Mutations in a minibinder against a Paenibacillus arabinose-binding domain

The starting design was a 93-residue minibinder directed at an alpha-L-arabinofuranosidase B arabinose-binding domain-containing protein from Paenibacillus. All structures and binding outcomes described here were computed, not measured.

Target sequence: MRVKSEIAYNAESQWKMVKGLADASAISIESASKPGYFLRHKDGKVWLEANDNTTQFKNDATWHLRTGLANSWAVSFESYNISGAYLRHRDGLLEISSISTDLDRQDATFYVK

Starting design: QALPKLKKGRHGRRTSITIEVAEDGTIELLLNVKPRTRRDRGLRAPYLVEFVKNYNSPAFRRRFPPRRRRSKKTGEELEVFNFTPDEFDRFLQ

A model of the two together, with the target as the first chain:
């Protein structure tokens, strides 16, 4: 299931930051309501899917936690396996993209509550 | 590069940061005083960013050895890290 941006934005209890499935010095983003389900990229889109423990899934579901691209008091999530691609919302859905404009930086910036 | 500092609480207490890492990998940052402003609430992010980069390194674990505690909520074992912004700033230098 593709992830709607209002779901990702909405609930303080909807998402858990956990040790990265591919690298403990990075993070993965797990659904609070569906344990064992993680945000992973596939075909440039971001999906909420169950961890199948394959290397590909683990890499796709792991993110480098970065300083927010539009706000240093916030965070951004760079794909672990696609350098320069960031988790962002677009047209109400989550996807990954490279970052070049101020709008890109804003859409890839997430605030910790 | 330097992490922003929180001001001391109303009674002069130093700000302390507690981060818990659960058996399932969940990471939660707690402050020992309630944030006073929106800017203070946003200060969690820089500490989380740097913590995630460092907490598995042997040097970090020697300087800030975690305590173990069992979660009342989940029954899981937790690694509990505690440090001040000043301590963490010095470690990062």
């Amino acid at each position: 299931m593709r992830v709607k941006s209002e779901i990702a934005y909405n609930a303080e209890s909807q998402w858990k930051m956990v040790k990265g499935l591919a690298d403990a010095s990075a993070i993965s983003i797990e659904s609070a309501s569906k344990p064992g389900y993680f945000l992973r990229h596939k075909d440039g889109k971001v999906w909420l899917e169950a961890n199948d423990n394959t290397t590909q899934f683990k890499n796709d579901a792991t993110w480098h936690l970065r300083t927010g691209l539009a706000n240093s008091w916030a965070v951004s999530f760079e794909s672990y396996n696609i350098s320069g691609a960031y988790l962002r919302h677009r047209d109400g859905l989550l996807e990954i993209s490279s970052i070049s404009t101020d709008l890109d930086r804003q859409d890839a910036t997430f605030y910790v509550k | 590069q330097a992490l922003p500092k929180l001001k001391k609480g109303r009674h002069g207490r130093r700000t302390s940061i507690t981060i818990e890492v659960a058996e399932d990998g969940t990471i939660e940052l707690l402050l020992n005083v309630k944030p006073r402003t929106r800017r203070d609430r946003g200060l969690r992010a820089p500490y989380l960013v740097e913590f995630v980069k460092n907490y598995n390194s042997p040097a970090f674990r020697r300087r800030f050895p975690p305590r173990r505690r069992r979660s009342k909520k989940t029954g899981e074992e937790l690694e509990v890290f505690n440090f001040t912004p000043d301590e963490f700033d010095r470690f990062l230098q």

The binder's second strand paired with the target through backbone hydrogen bonds, G25 to target K19 and I27 to target M17, while binder D24 formed a salt bridge with target K16. Its first helix lay across target W73, A74, M17, V112, L65 and R66, anchored by backbone contacts to target K113 and A24. Each step mutated the template, meaning the best design so far, and was compared with it.

Step 1. A45→P replaced a helix alanine that rested on target A74. The variant's predicted affinity came out far behind the template's, and no reliable pose emerged. Proline cannot donate a backbone hydrogen bond, and a second one beside binder P46 probably distorted the helix.

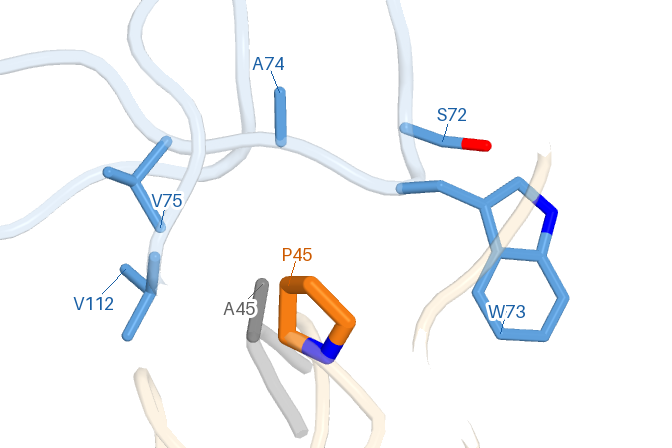
A45→P near target W73 and A74, with the old side chain gray, the new one orange and target residues blue. Each close-up shows one of several predicted models, with close polar atoms joined by dashes; the text counts only contacts that most of the models share.

Step 2. I27→Q changed the binder residue whose backbone paired with target M17. The variant was predicted to bind far more weakly and could not be placed with confidence. Glutamine keeps the same backbone groups, so the hydrophobic, β-branched side chain presumably helped hold the strand in position.

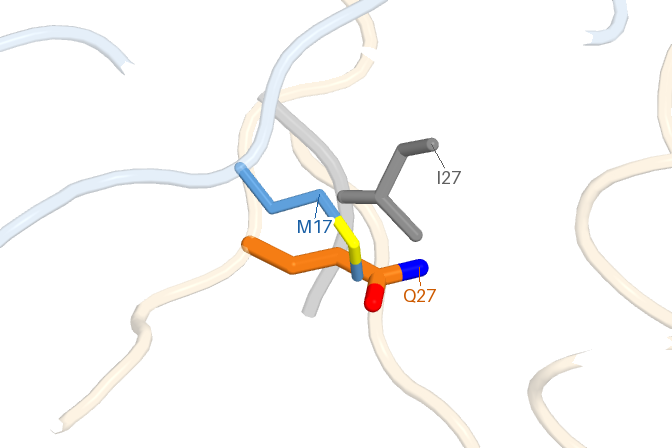
I27→Q beside target M17.

Step 3. The binder was altered by V21→E, at a first-strand position that grazed target K19. Its modelled grip loosened, and the pose became uncertain. Although glutamate could pair with lysine, losing a nonpolar strand-forming residue apparently mattered more.

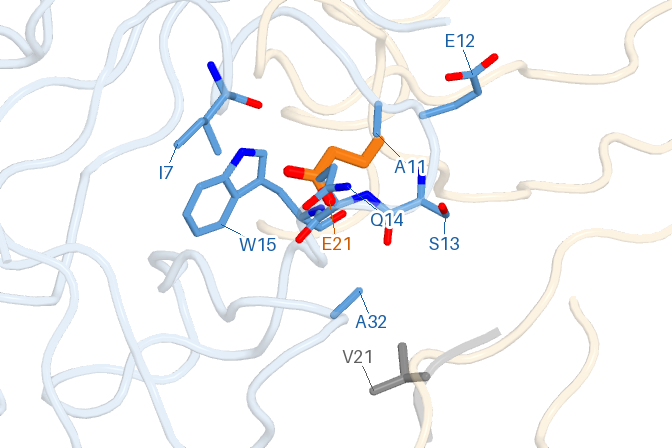
V21→E, with the variant laid onto the earlier design's pose, near target E12, S13, Q14 and W15.

Step 4. L48→M replaced a helix leucine lying against target M17 and V112. The binder was expected to bind about as well as before, and the template stood. Methionine kept the M17 contact but not V112; a flexible hydrophobe of similar size seemed an adequate substitute.

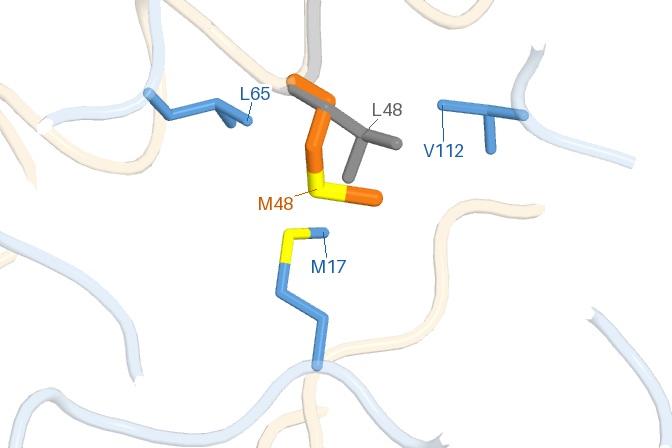
L48→M among target M17, L65 and V112.

Step 5. V21→L/L48→F changed both the valine near target K19 and the leucine on target M17 and V112. Predicted binding was far weaker than the template's, with no dependable pose. Lost β-branching or crowding by the aromatic ring could have been responsible.

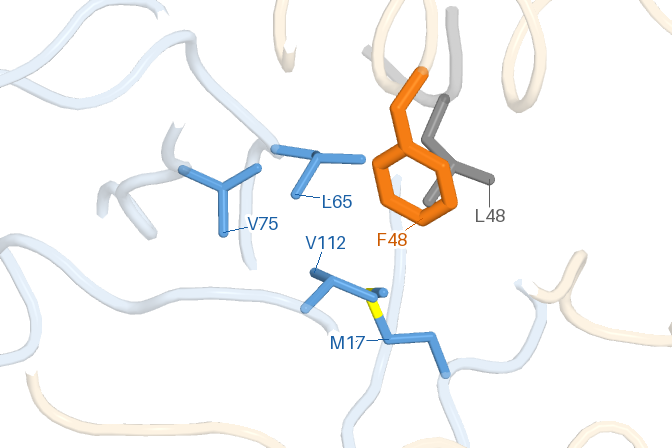
L48→F among target M17, L65, V75 and V112.

Step 6. P46→I replaced a helix proline that lay on target W73. Predicted affinity came out about even, and the mutation was not kept. Isoleucine also rested on W73, suggesting that either nonpolar side chain could cover the indole in this setting.

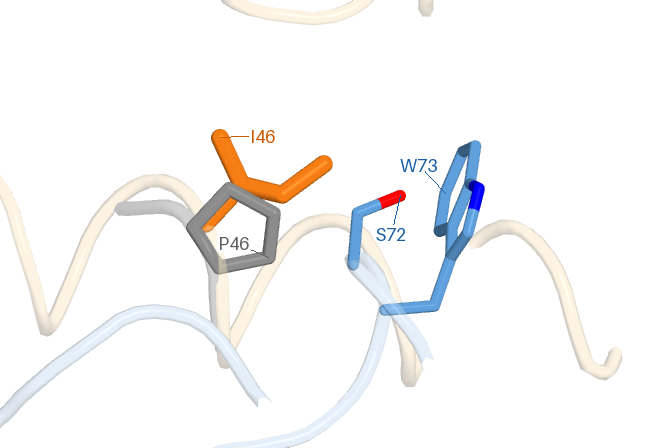
P46→I beside target S72 and W73.

Step 7. G42→R/L78→V changed a helix glycine that just reached target W73 and a fourth-strand leucine with no stable target contact. The variant was predicted to bind tighter and became the template. R42 lay against target W73 and Y111, while V78 stayed off the interface. Arginine's long chain and flat cationic tip suit aromatic rings, a plausible explanation, though neither mutation was tested alone.

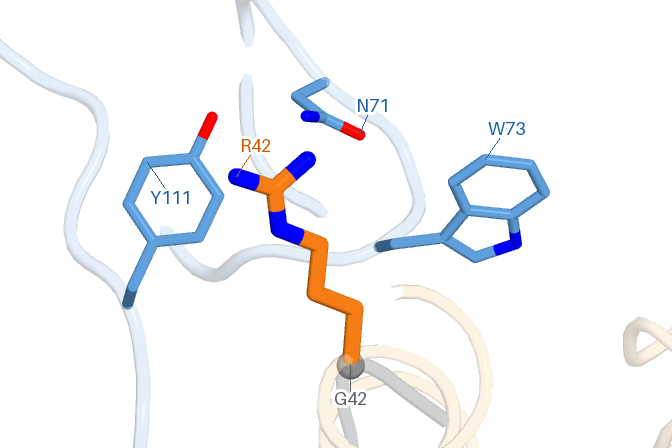
G42→R near target N71, W73 and Y111.

Step 8. P4→K altered a binder loop proline that sat against target W73. The modelled grip stayed much as it was, so the template was retained. Lysine found no lasting partner, and binder R42 left target Y111. Neither lost contact appeared essential.

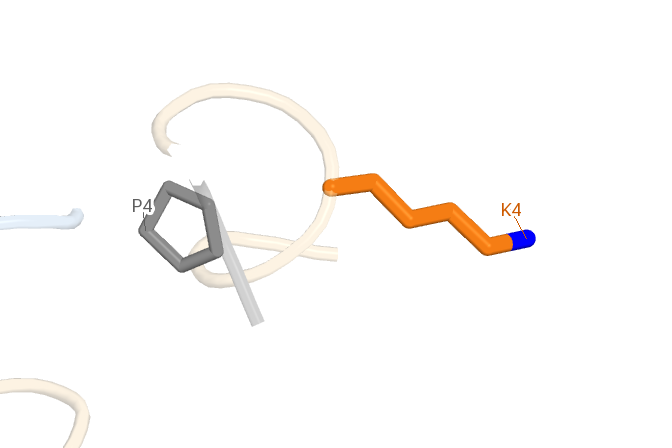
P4→K, with the old binder laid onto the new pose and no target residue close enough to draw.

Step 9. P46→I again replaced the proline on target W73, now in the template carrying R42 and V78. The binder was expected to bind worse. Isoleucine only brushed target S72, binder R42 left target Y111, and binder Y55 lost its hydrogen bond to the target A24 backbone. A mutation tolerated earlier seemingly unseated the helix in this background.

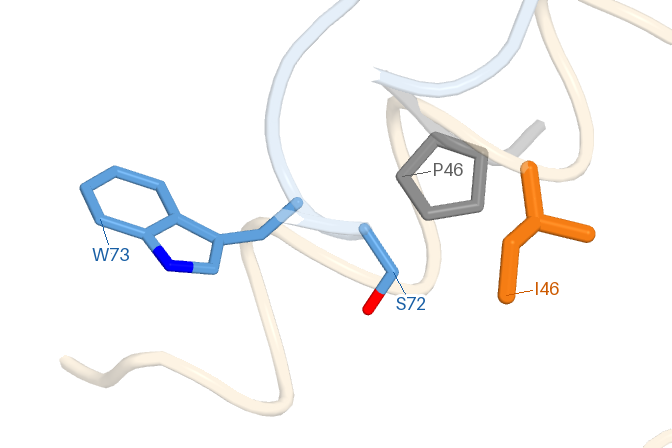
P46→I next to target S72 and W73.

Step 10. T26→I changed a pairing-strand threonine in light contact with target K16, M17 and V18. Computed binding was far weaker than the template's, and no convincing pose was found. Both residues are β-branched, so the added bulk or the missing hydroxyl was the likely cause.

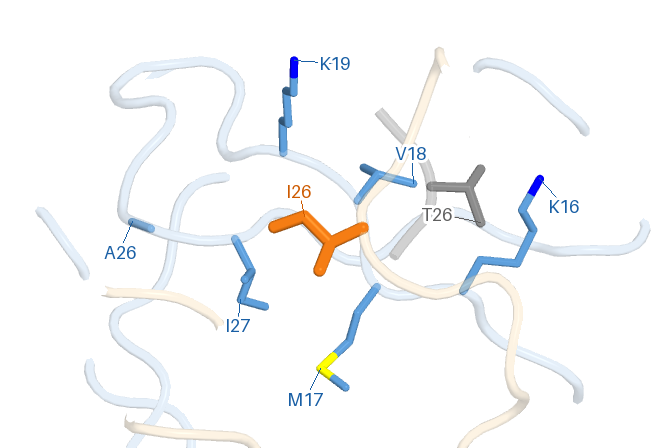
T26→I near target K16, M17, V18 and K19.

Step 11. T26→I/V49→A combined that strand mutation with the shortening of a helix valine seated on target L65 and R66. Predicted affinity came out far behind, with the pose unresolved. Alanine might leave a gap, but T26→I alone had been enough for a large loss.

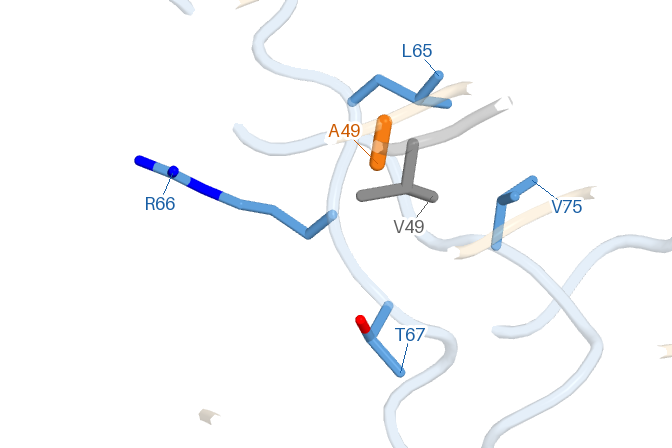
V49→A near target L65, R66, T67 and V75.

Step 12. I27→N returned to the binder residue paired with target M17. The variant was predicted to bind far more weakly and lacked a trustworthy pose. As with glutamine, a polar amide seemed unable to replace isoleucine, and asparagine is also a poor strand former.

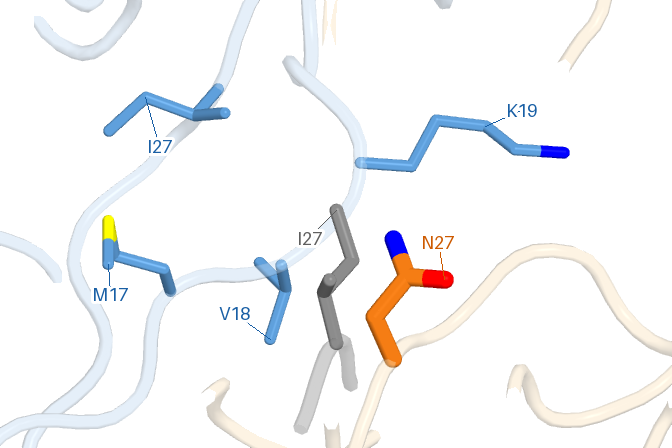
I27→N near target M17, V18, K19 and I27.

Step 13. V21→I altered the valine that, in this template, rested on target K19. The modelled grip tightened, and the variant became the template. I21 stayed on K19 and binder I27 gained contact with target V18, although binder R42 left target Y111. Unlike glutamate or leucine, isoleucine preserves β-branching, and its extra carbon may have improved packing around the paired strands.

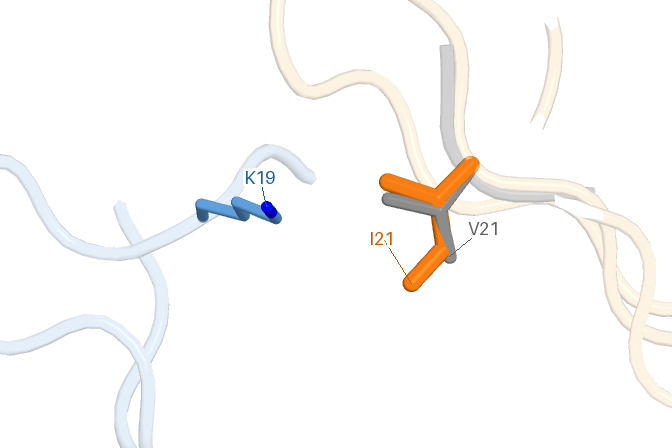
V21→I beside target K19.

Step 14. V49→Q replaced the helix valine on target L65 and R66. The binder was expected to bind far worse, and its placement was uncertain. A longer, polar side chain probably fitted poorly against L65 and the aliphatic stem of R66.

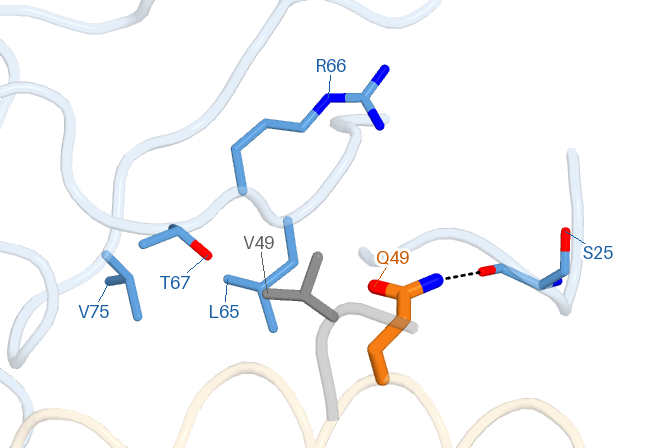
V49→Q near target S25, L65, R66 and T67.

Step 15. R42→L/V52→L changed the arginine on target W73 and a helix valine nestled among target S25, A26, I27 and L65. Predicted binding was far weaker than the template's. L42 touched target Y111 instead, and L52 kept only target I27 and L65. Binder R39 and L43 reached target W73, but binder A45, L48 and Y55 lost target W73, V112 and K19, respectively. The helix apparently shifted, and either mutation could have moved it.

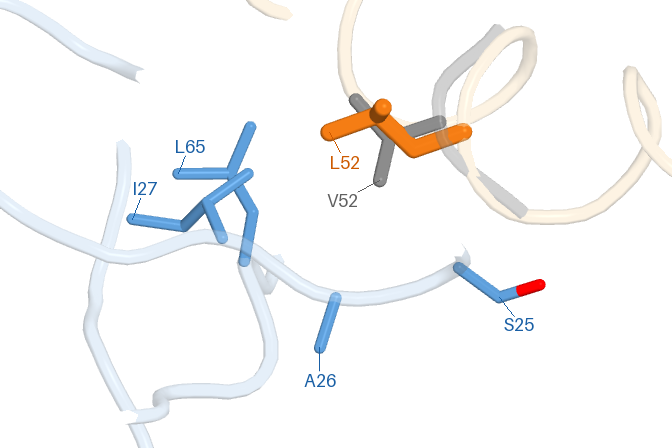
V52→L among target S25, A26, I27 and L65.

Step 16. A45→L/L48→F enlarged the alanine on target W73 and A74 and the leucine on target M17, L65 and V112. Predicted affinity came out far behind, without a credible pose. Overfilling of the helix face was a likely reason, though phenylalanine, here as in step 5, was not tested alone.

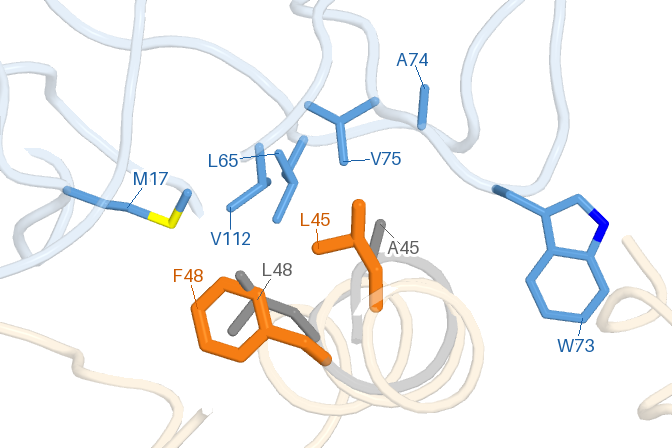
A45→L/L48→F near target M17, L65, W73, A74 and V112.

Step 17. L43→K replaced a helix leucine that had no persistent target contact in the template. The variant was predicted to bind far tighter and became the template. K43 and binder R39 both settled on target W73, and binder R42 moved from W73 to target Y111; binder L48 lost target V112. Lysine can lay its methylenes and positive charge against an indole, and this sharing of the aromatic surface among basic residues may explain the gain.

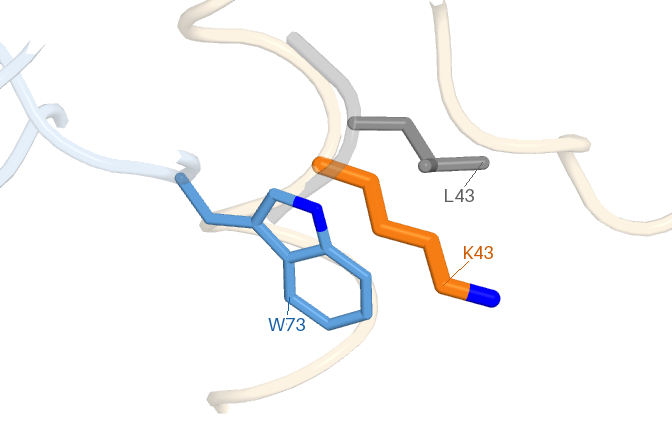
L43→K beside target W73.

Step 18. R44→L/E76→R changed an arginine hydrogen-bonded to the backbone of target V112 and K113, and a fourth-strand glutamate off the interface. The modelled grip loosened greatly. Neither new residue held the target, and binder N56 lost a hydrogen bond to target S25, although binder L48 gained target L65 and binder D24 moved away from the like-charged target E30. Leucine cannot replace arginine's hydrogen bonds, the likeliest cause, but the charge reversal may have contributed.

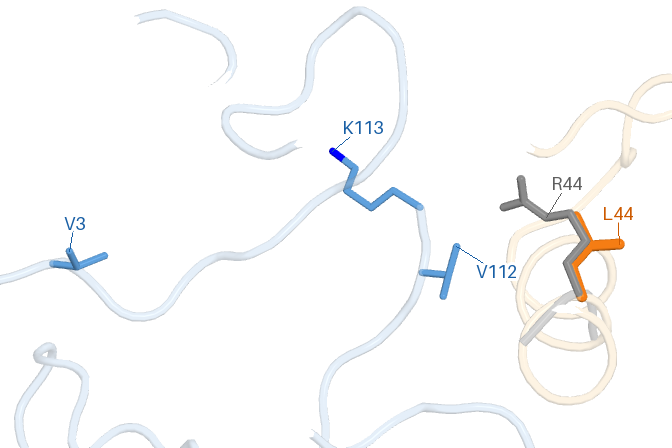
R44→L near target V3, V112 and K113.

Step 19. L29→Y/K34→F changed a second-strand leucine and a loop lysine, neither in regular contact with the target. The binder was expected to bind far worse. Neither ring engaged the target, and binder R39 and R42 left target W73 and Y111, respectively. Binder L48 and D24 shifted as in step 18. The effect was presumably indirect, through the binder's own fold.

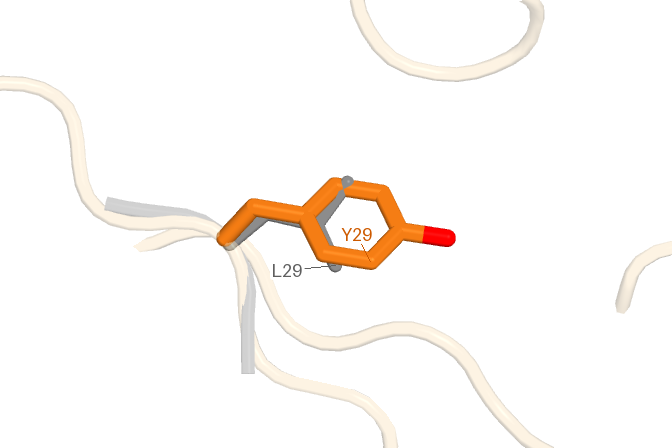
L29→Y, with no target residue close enough to draw.

The best design was that of step 17, carrying V21→I/G42→R/L43→K/L78→V. It was predicted to bind far better than the starting design, with a confidently modelled interface.

Final design: QALPKLKKGRHGRRTSITIEIAEDGTIELLLNVKPRTRRDRRKRAPYLVEFVKNYNSPAFRRRFPPRRRRSKKTGEEVEVFNFTPDEFDRFLQ

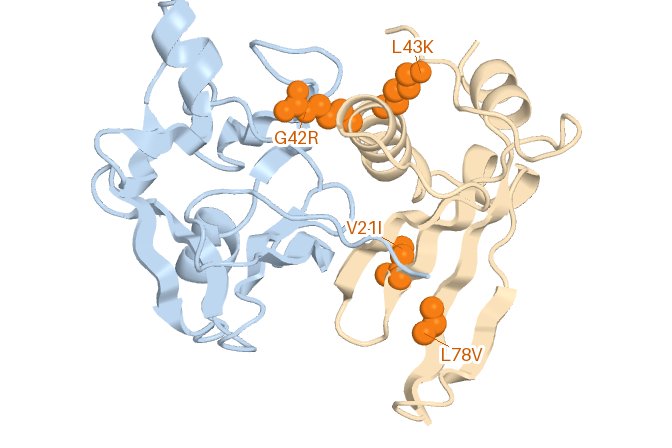
The final complex, with the target pale blue, the binder pale orange and side chains that differ from the start as orange spheres.

The predictions favored a binder that paired a strand with target M17 and K19 and laid a closely fitting helix alongside. In the binder's strands, they favored isoleucine at 21 and 27 and threonine at 26. Around target W73 and Y111, they favored long basic side chains (binder R39, R42 and K43) beside compact A45 and P46. The best design also kept binder R44 on the target's terminal backbone, binder D24 on target K16, and binder Y55 and N56 on the target A24 loop. The nonpolar patch around target M17, I27 and L65 was best served by modest hydrophobes: leucine or methionine at binder position 48, and valine at 49 and 52.

The predictions argued against polar residues at binder positions 21, 27 and 49, isoleucine at 26 and proline at 45. On the weaker evidence of paired mutations, they also disfavored larger side chains at 45, 48 and 52, removal of R42 or R44, and aromatic residues at 29 and 34.